Fitting an antibody Fv to a Lar family protein

A site built from strands and loops, with charged, polar and greasy side chains close together, poses a problem: a binder must cover nonpolar surface without leaving buried polar groups unpaired. Here the site belongs to a Lar family restriction alleviation protein from Bacteroidales, possibly a single domain of it. All structures and outcomes below come from computation, and nothing was measured at the bench.

The target sequence is MNKKVILPCPFCGEIPVLERQYLPASLCLSCKNDNCYVNPAIEITVFCKQNSDGFTFAPQFEQHENEIIEKWNKRNV

The starting Fv, which is the first lead, is VH: EVQLVQSGGDLVQPGGSLRLSCAVSGFRLRKYVMTWVRQAPGRGLEWVSLITLVGSTFYADSVKGRFTISRDNSKNTLYLQMNSLRVEDTAVYYCARVSNYSGDFSNFDYWGQGTLVTVSS VL: DIQMTQSPSALSASVGDRVTITCQASQDIGNKVNWYQQKPGKAPKLLIYDNDKLHTGVPSRFSGGGSGTDFTFTISSLQPEDIATYYCHQYFSSSLTFGQGTKVELK

Predicted structure:
Amino acid sequence: MNKKVILPCPFCGEIPVLERQYLPASLCLSCKNDNCYVNPAIEITVFCKQNSDGFTFAPQFEQHENEIIEKWNKRNV
Amino acid sequence: EVQLVQSGGDLVQPGGSLRLSCAVSGFRLRKYVMTWVRQAPGRGLEWVSLITLVGSTFYADSVKGRFTISRDNSKNTLYLQMNSLRVEDTAVYYCARVSNYSGDFSNFDYWGQGTLVTVSS
Amino acid sequence: DIQMTQSPSALSASVGDRVTITCQASQDIGNKVNWYQQKPGKAPKLLIYDNDKLHTGVPSRFSGGGSGTDFTFTISSLQPEDIATYYCHQYFSSSLTFGQGTKVELK
Repeated sequence: MNKKVILPCPFCGEIPVLERQYLPASLCLSCKNDNCYVNPAIEITVFCKQNSDGFTFAPQFEQHENEIIEKWNKRNV
Repeated sequence: EVQLVQSGGDLVQPGGSLRLSCAVSGFRLRKYVMTWVRQAPGRGLEWVSLITLVGSTFYADSVKGRFTISRDNSKNTLYLQMNSLRVEDTAVYYCARVSNYSGDFSNFDYWGQGTLVTVSS
Repeated sequence: DIQMTQSPSALSASVGDRVTITCQASQDIGNKVNWYQQKPGKAPKLLIYDNDKLHTGVPSRFSGGGSGTDFTFTISSLQPEDIATYYCHQYFSSSLTFGQGTKVELK
């Protein structure tokens, strides 16, 4: 799968960080720069597939990665 | 240095309410997932609640609907509002920072000193 | 919920002994286990994260291993300051459950 390019933070210009979260099953994309006075962050939920035991879940992170990158990259003019 | 300083523990009657505070220093609260963990006297650790970077909140089934995690990033302070308290909520409550050493928010690398909440009639 | 079952619940050992604690998950959790140390009256302290990685400042006598459902925590040579209760903790999915703890005492 071709991962989209993550644009720099629109406030400080540093490279943001994409992270997987297990509780809740989500992706988070955020600016971690200590010198950024905004530190923007966004989060989306990811689908979970139910495991064969019927009550535990497997987060499907990879298929949502371009979705959160597109949201992060969107800049209003 | 990273510090988490807790306050707000008390003796309350069943059905009562209490708000715990966790003031942090040495890091910006807005940059970290934060969590509450409790430990009943003589018992093991039990996860209670978690708040994400964007403010999404999650709860153990045992406290869902009664407890509310929140934070004020401008005051660098995490809160746990506890309502409809029950005797089984009696525990030392710890706040903790969730850190990402491997790209996942998964380990609790710094903990507050704990505060005792006692629920008895 | 994923259950984490620790064994033994308590043990006694002498200074210099090798100590092994096990933790069994109710399902395959890959390497998503942390280990914490708690001394009486103190908050827990992170020792091992992501199954086998030492947290900063943790002595090298501590180690973790295993995968899937079976995990081990080892103190290669027990020291008096290692007397504590040890907890495994899973972060694979939704419930973030801890094992019930293993109390380590000096013989």

Numbering is sequential along each chain rather than by an antibody scheme. Binder residues are marked VH or VL, and unmarked residues are the target's.

1. What does VH K31H do in CDR-H1? It is predicted to stabilize the complex. The starting Fv has no reliable placement, whereas VH His31 rests against Lys32 and Asn39 and hydrogen-bonds to Lys32 through the backbone. A compact, mostly neutral ring plausibly suits the neighborhood of Lys32 better than another positive charge. This mutant becomes the current lead.

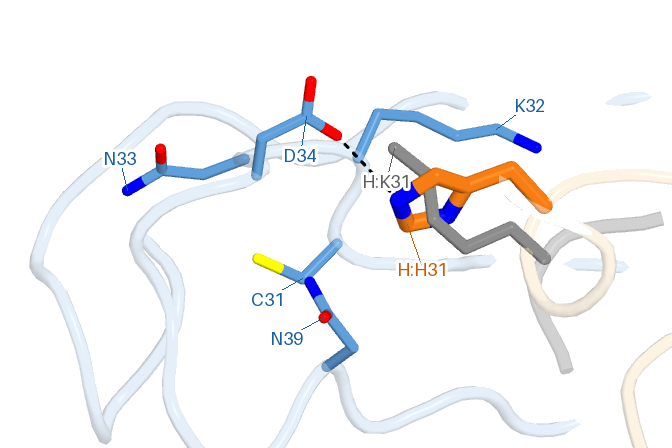
VH K31H beside Lys32, Asp34 and Asn39, with the old side chain gray, the new one orange and target residues blue. The close-ups each come from a single predicted structure, whose polar contacts are dashed; a bond that most other predictions lack is treated as absent in the text.

2. How does VH F58T/G103S with VL Y91R fare? The modelled interface deteriorates sharply, leaving no dependable pose. In the current lead, VH Phe58 lies on Pro24, VL Tyr91 lies on Tyr22, and VH Gly103 pairs its backbone with that of Arg20. Losing two rings and a flexible glycine together could hurt in several ways, so no single edit can be blamed.

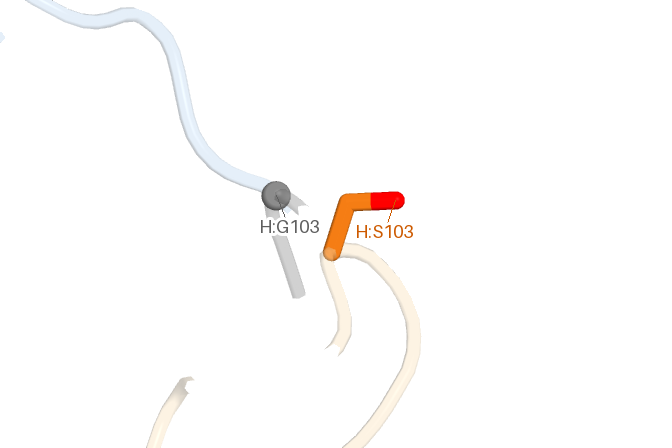
VH G103S, with no target residue near enough to be drawn.

3. What follows from VL S94M in CDR-L3? It is computed to be strongly unfavorable. VL Ser94 only grazes Tyr22 and Leu23, and with methionine the Fv cannot be placed with confidence. So faint a contact does not explain so large a loss.

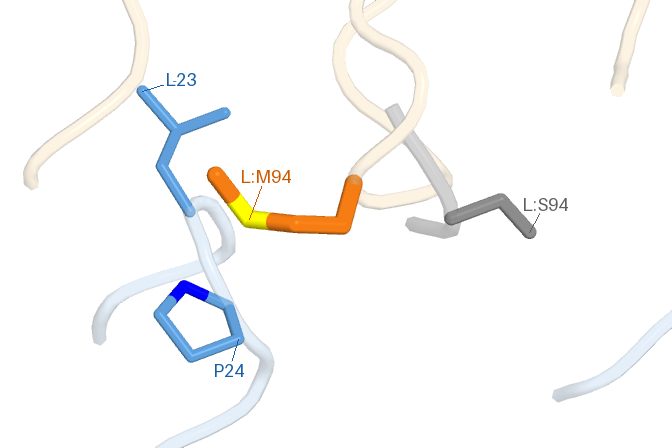
VL S94M near Leu23 and Pro24.

4. What is the effect of VH R28K/F105S? The pair is expected to reduce affinity. VH Arg28 forms a salt bridge with Asp34 and hydrogen-bonds to its backbone and to Asn39; lysine keeps the charge but merely leans on Asp34. VH Phe105 covers Glu19 and makes a backbone hydrogen bond with Arg20, while serine holds no lasting contact. VH Thr52 also leaves Gln21, and VH Asp104 leaves Arg20. Either edit could account for the decline.

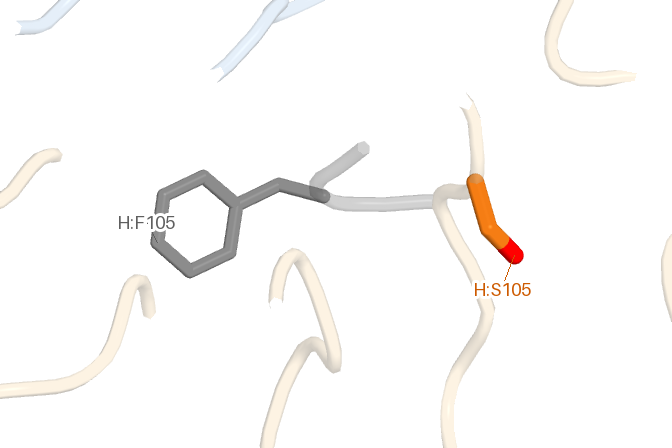
VH F105S, with the old binder laid onto the new pose and no target residue within drawing range.

5. Where does VH H31N/F58P/F105W lead? It is predicted to destabilize the complex severely, and no clear pose survives. The edits disturb the contacts with Lys32 and Asn39, with Pro24, and with Glu19 and Arg20. Proline may also distort CDR-H2, but the effects cannot be separated.

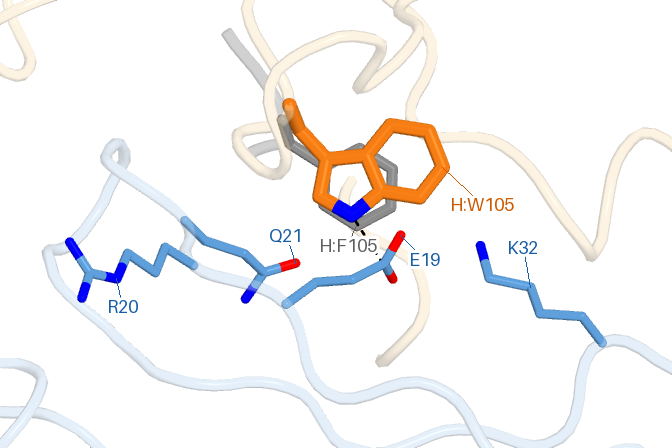
VH F105W among Glu19, Arg20, Gln21 and Lys32.

6. What happens with VH V54F and VL S94M/L96W? The modelled interface deteriorates greatly and its placement becomes uncertain. VH Val54 fits against Ala41, Ile42 and Glu43, and VL Leu96 against Leu23. Large rings might crowd both spots, although VL S94M is already enough to unsettle this lead.

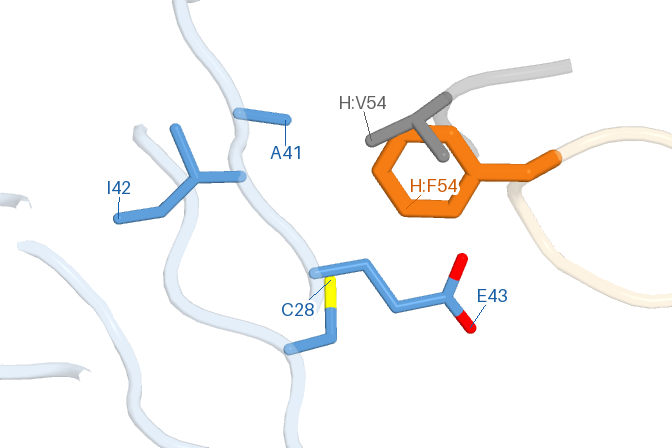
VH V54F beside Ala41, Ile42 and Glu43.

7. What does VL Y91W do alone? It is expected to reduce affinity substantially. VL Tyr91 sits against Tyr22, and tryptophan yields no trustworthy pose. Aromatic character is apparently not enough: the size or hydroxyl of tyrosine may matter too.

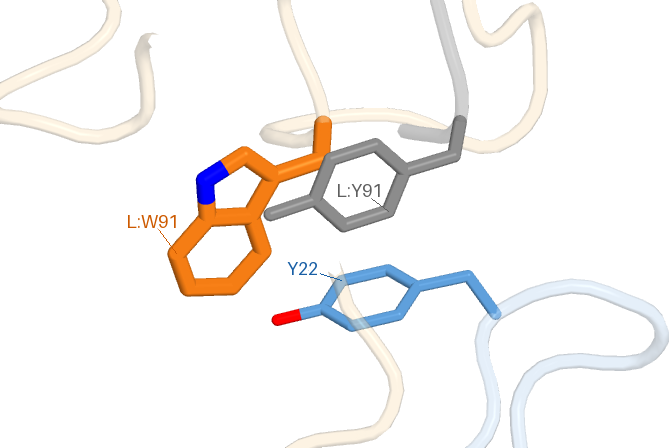
VL Y91W next to Tyr22.

8. How does VH S106D in CDR-H3 turn out? It is computed to be unfavorable. VH Ser106 has no persistent target contact, yet aspartate leaves the pose in doubt. Perhaps a carboxylate finds no partner in this arrangement, but the contacts cannot settle the question.

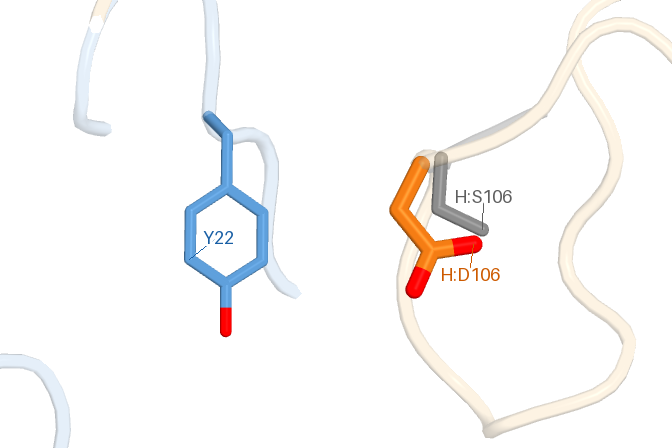
VH S106D near Tyr22.

9. What comes of VH F105Y? It is predicted to destabilize the complex markedly. Just one hydroxyl is added to the ring that covers Glu19, and the pose, with its backbone bond to Arg20, is no longer secure. The hydroxyl may lack room or a partner.

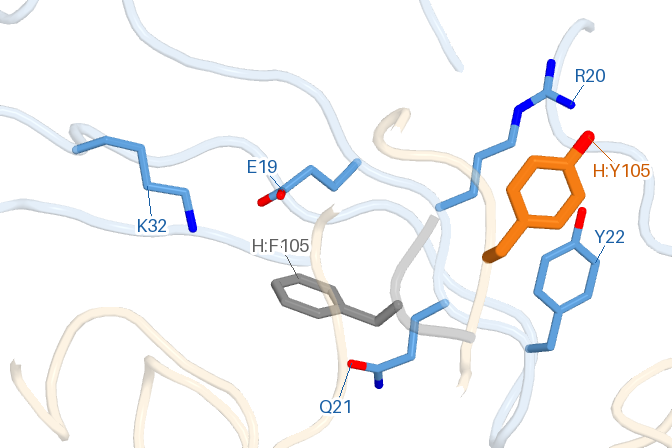
VH F105Y laid onto the earlier design's pose, near Glu19, Arg20 and Gln21.

10. How do VL Y91W/S94M behave together? The modelled interface deteriorates badly, again with no firm pose. Both positions face Tyr22, and VL Ser94 also brushes Leu23. Each edit is unfavorable alone in this lead, and neither compensates for the other.

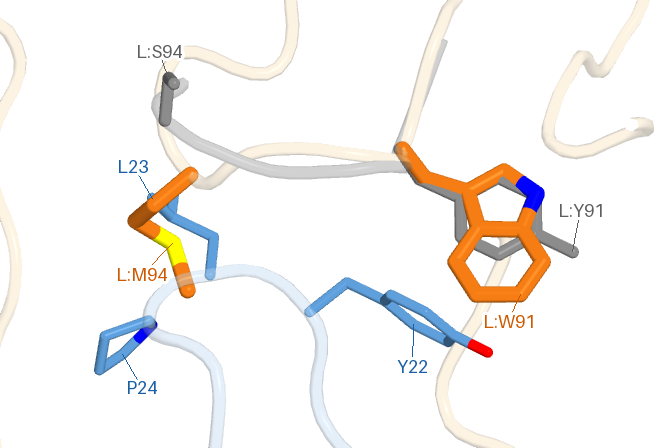
VL Y91W/S94M laid onto the earlier design's pose, beside Tyr22, Leu23 and Pro24.

11. What about VH H31W with VL K32Y? A large drop in affinity is expected. The edits replace the histidine on Lys32 and Asn39 and the VL lysine lying along Tyr22, and the Fv loses its defined placement. Extra bulk at either position is a possible cause.

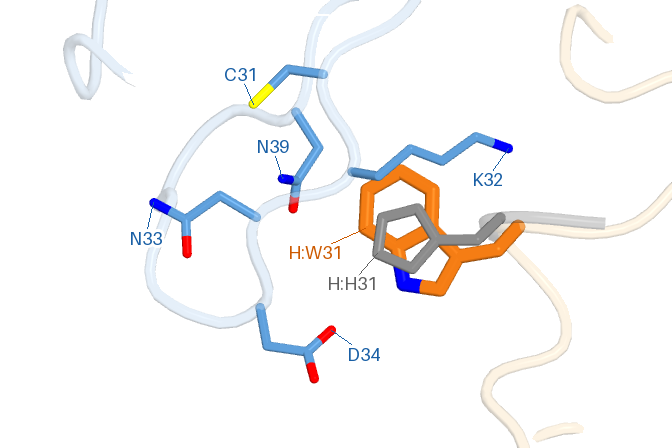
VH H31W beside Lys32, Asp34 and Asn39.

12. What results from VH V33R/F58Y/S102D? The modelled interface improves, and the pose shifts. VH Val33 scarcely reaches Gln21, but arginine lies along it and hydrogen-bonds to it and to the backbone of Tyr22 and Leu23, a task suited to a long side chain rich in donors. VH Tyr58 keeps the contact with Pro24, and VH position 102 stays unengaged. VH Leu53 picks up Ala41 and VH Asn100 bonds to Gln21, while VH Trp47, Thr52 and Ser56 let go of Leu23, Gln21 and Glu43, respectively. Arginine makes the most visible change, but the credit is shared, and all three edits enter the current lead.

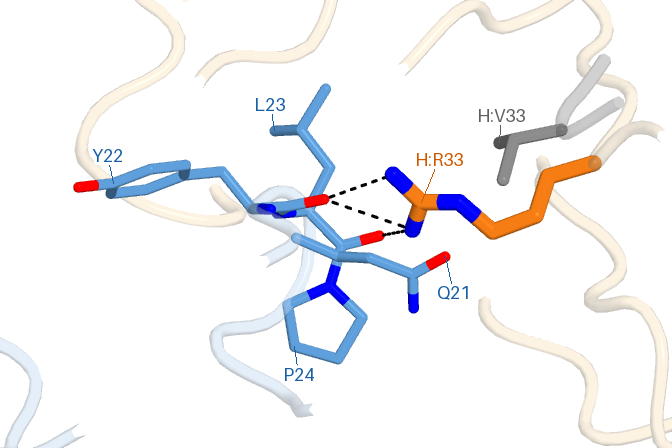
VH V33R alongside Gln21, Tyr22, Leu23 and Pro24.

13. What does VH D104E with VL S94M do now? The pair is expected to enhance affinity. VL Ser94 touches Pro24 in this lead, and methionine extends over both Leu23 and Pro24, a good nonpolar match. VH Glu104, like the aspartate before it, only skims Arg20 and Tyr22, and it trades a faint contact with Phe61 for one with Gln21. The shifted pose may accommodate the methionine that fared poorly in mutant 3, though the glutamate could contribute. Both edits are kept.

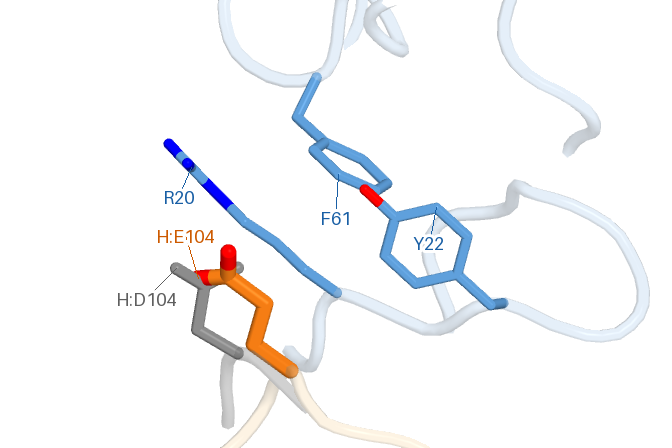
VH D104E near Arg20, Tyr22 and Phe61.

14. How does VH N100T/G103H with VL Y91R perform? It is computed to be highly unfavorable, with no convincing pose. VH Asn100 bonds to Gln21, VH Gly103 to the Arg20 backbone, and VL Tyr91 covers Tyr22 and Leu23. As in mutant 2, the glycine and tyrosine go together, so their roles remain entangled.

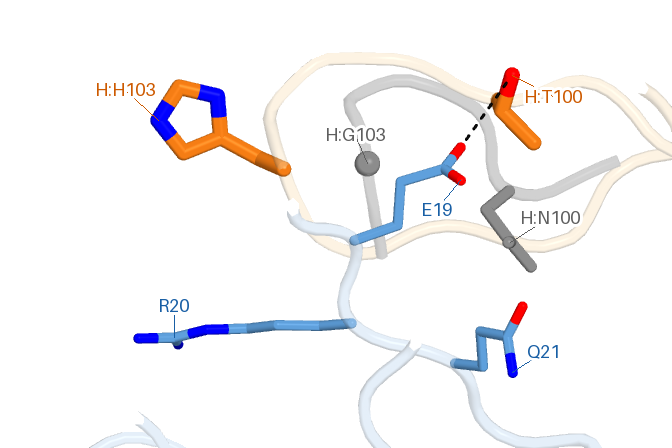
VH N100T/G103H beside Glu19, Arg20 and Gln21.

15. What is the outcome of VH V54I/S106Y? The pair is predicted to destabilize the complex considerably, leaving the pose unresolved. VH Val54 still meets Ala41, Ile42 and Glu43, and VH Ser106 now nestles against Tyr22 and Leu23, bonding to the Tyr22 backbone. Both replacements are larger and may overfill these spaces.

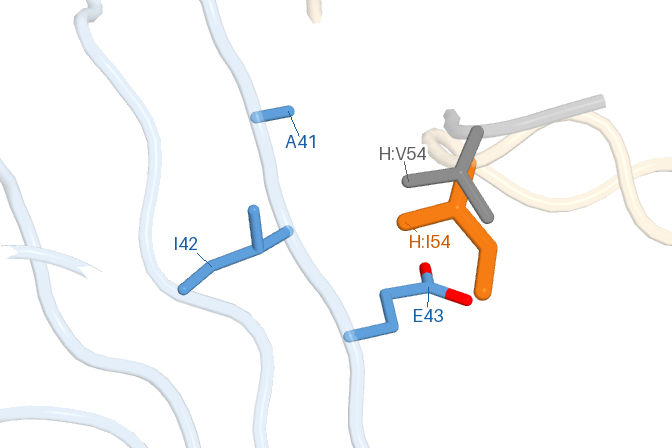
VH V54I laid onto the earlier design's pose, by Ala41, Ile42 and Glu43.

16. What does VH S106D do in this lead? The modelled interface improves. Serine bonds to the backbone of Tyr22, whereas aspartate bonds to that of both Tyr22 and Leu23, as a carboxylate can when it faces successive amide NH groups. VH Phe108 gains Leu23, VH Asn100 moves from Gln21 to Glu19 and the Arg20 backbone, and VH Arg33 gives up its bond to Tyr22. The contrast with mutant 8 suggests that the charge pays off only once the pose supplies partners. The edit joins the current lead.

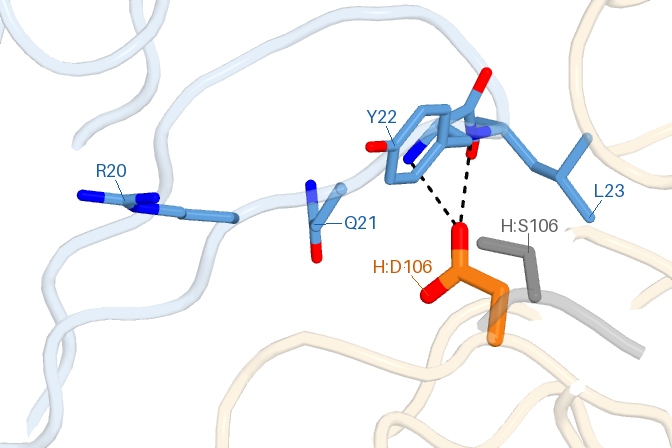
VH S106D beside Gln21, Tyr22 and Leu23.

17. What happens with VH R28Y/E104Y/D106Y? Affinity is expected to fall steeply, and no reliable pose remains. The tyrosines replace the arginine bonded to the Asp34 backbone, a glutamate in light contact with Arg20 and Tyr22, and the aspartate bonded to Tyr22 and Leu23. Losing those hydrogen bonds is a plausible cause, though no edit is isolated.

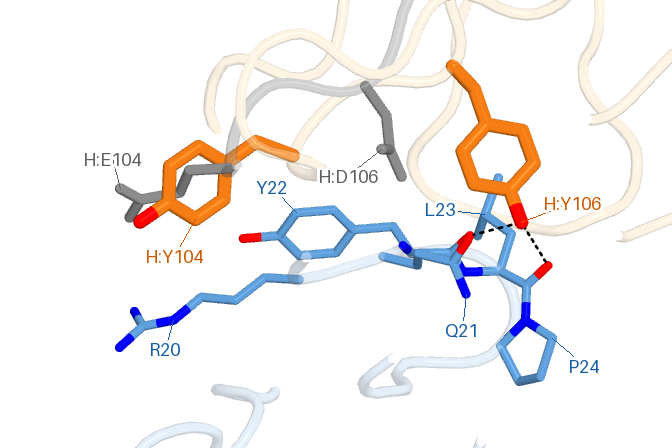
VH E104Y/D106Y near Arg20, Tyr22 and Leu23.

Mutant 16 is the best design overall, with a confidently modelled interface predicted to be far more favorable than that of the starting Fv. It carries VH K31H/V33R/F58Y/S102D/D104E/S106D and VL S94M.

Its sequence is VH: EVQLVQSGGDLVQPGGSLRLSCAVSGFRLRHYRMTWVRQAPGRGLEWVSLITLVGSTYYADSVKGRFTISRDNSKNTLYLQMNSLRVEDTAVYYCARVSNYDGEFDNFDYWGQGTLVTVSS VL: DIQMTQSPSALSASVGDRVTITCQASQDIGNKVNWYQQKPGKAPKLLIYDNDKLHTGVPSRFSGGGSGTDFTFTISSLQPEDIATYYCHQYFSMSLTFGQGTKVELK

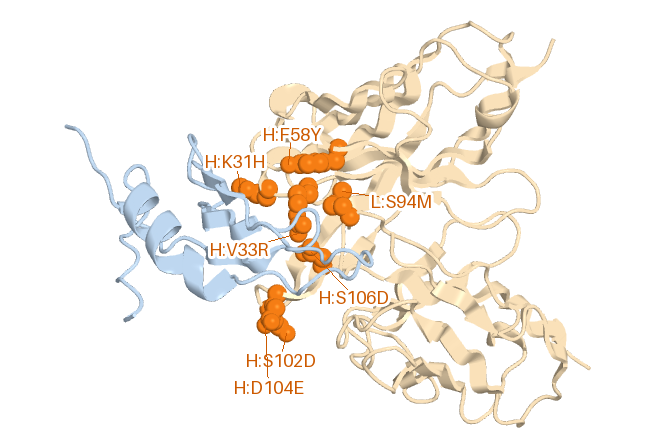
The final complex, with the target pale blue, the binder pale orange and side chains that differ from the start shown as orange spheres.

The predictions favor a binder that grips the stretch from Glu19 to Pro24 in two ways. Hydrogen bonds come from VH Asn100 and Gly103 to the Arg20 backbone, from a long donor, VH Arg33, to Gln21 and the Leu23 backbone, and from a short acceptor, VH Asp106, to the Tyr22 and Leu23 backbone. Aromatic and aliphatic side chains cover the rest: VL Tyr91 and VL Lys32 on Tyr22; VL Tyr91, Met94 and Leu96 with VH Phe108 on Leu23; and VH Tyr58 with VL Met94 on Pro24.

Around this core, the models favor histidine at VH 31 and arginines at VH 28 and 30 for the polar patch of Lys32, Asp34 and Asn39, and a small valine at VH 54 against Glu43. VL Gln27, Asp28 and Phe92 cover the loop from Phe55 to Ala58.

The clearest edits to avoid, each computed to be unfavorable alone in an earlier lead, are tryptophan at VL 91 and tyrosine at VH 105. Combinations that add bulk at VH 31, 54, 103 or 106 also fare poorly, with less certain blame. Methionine at VL 94 and aspartate at VH 106 are favored only in the later pose, so an edit is best judged again whenever the pose moves.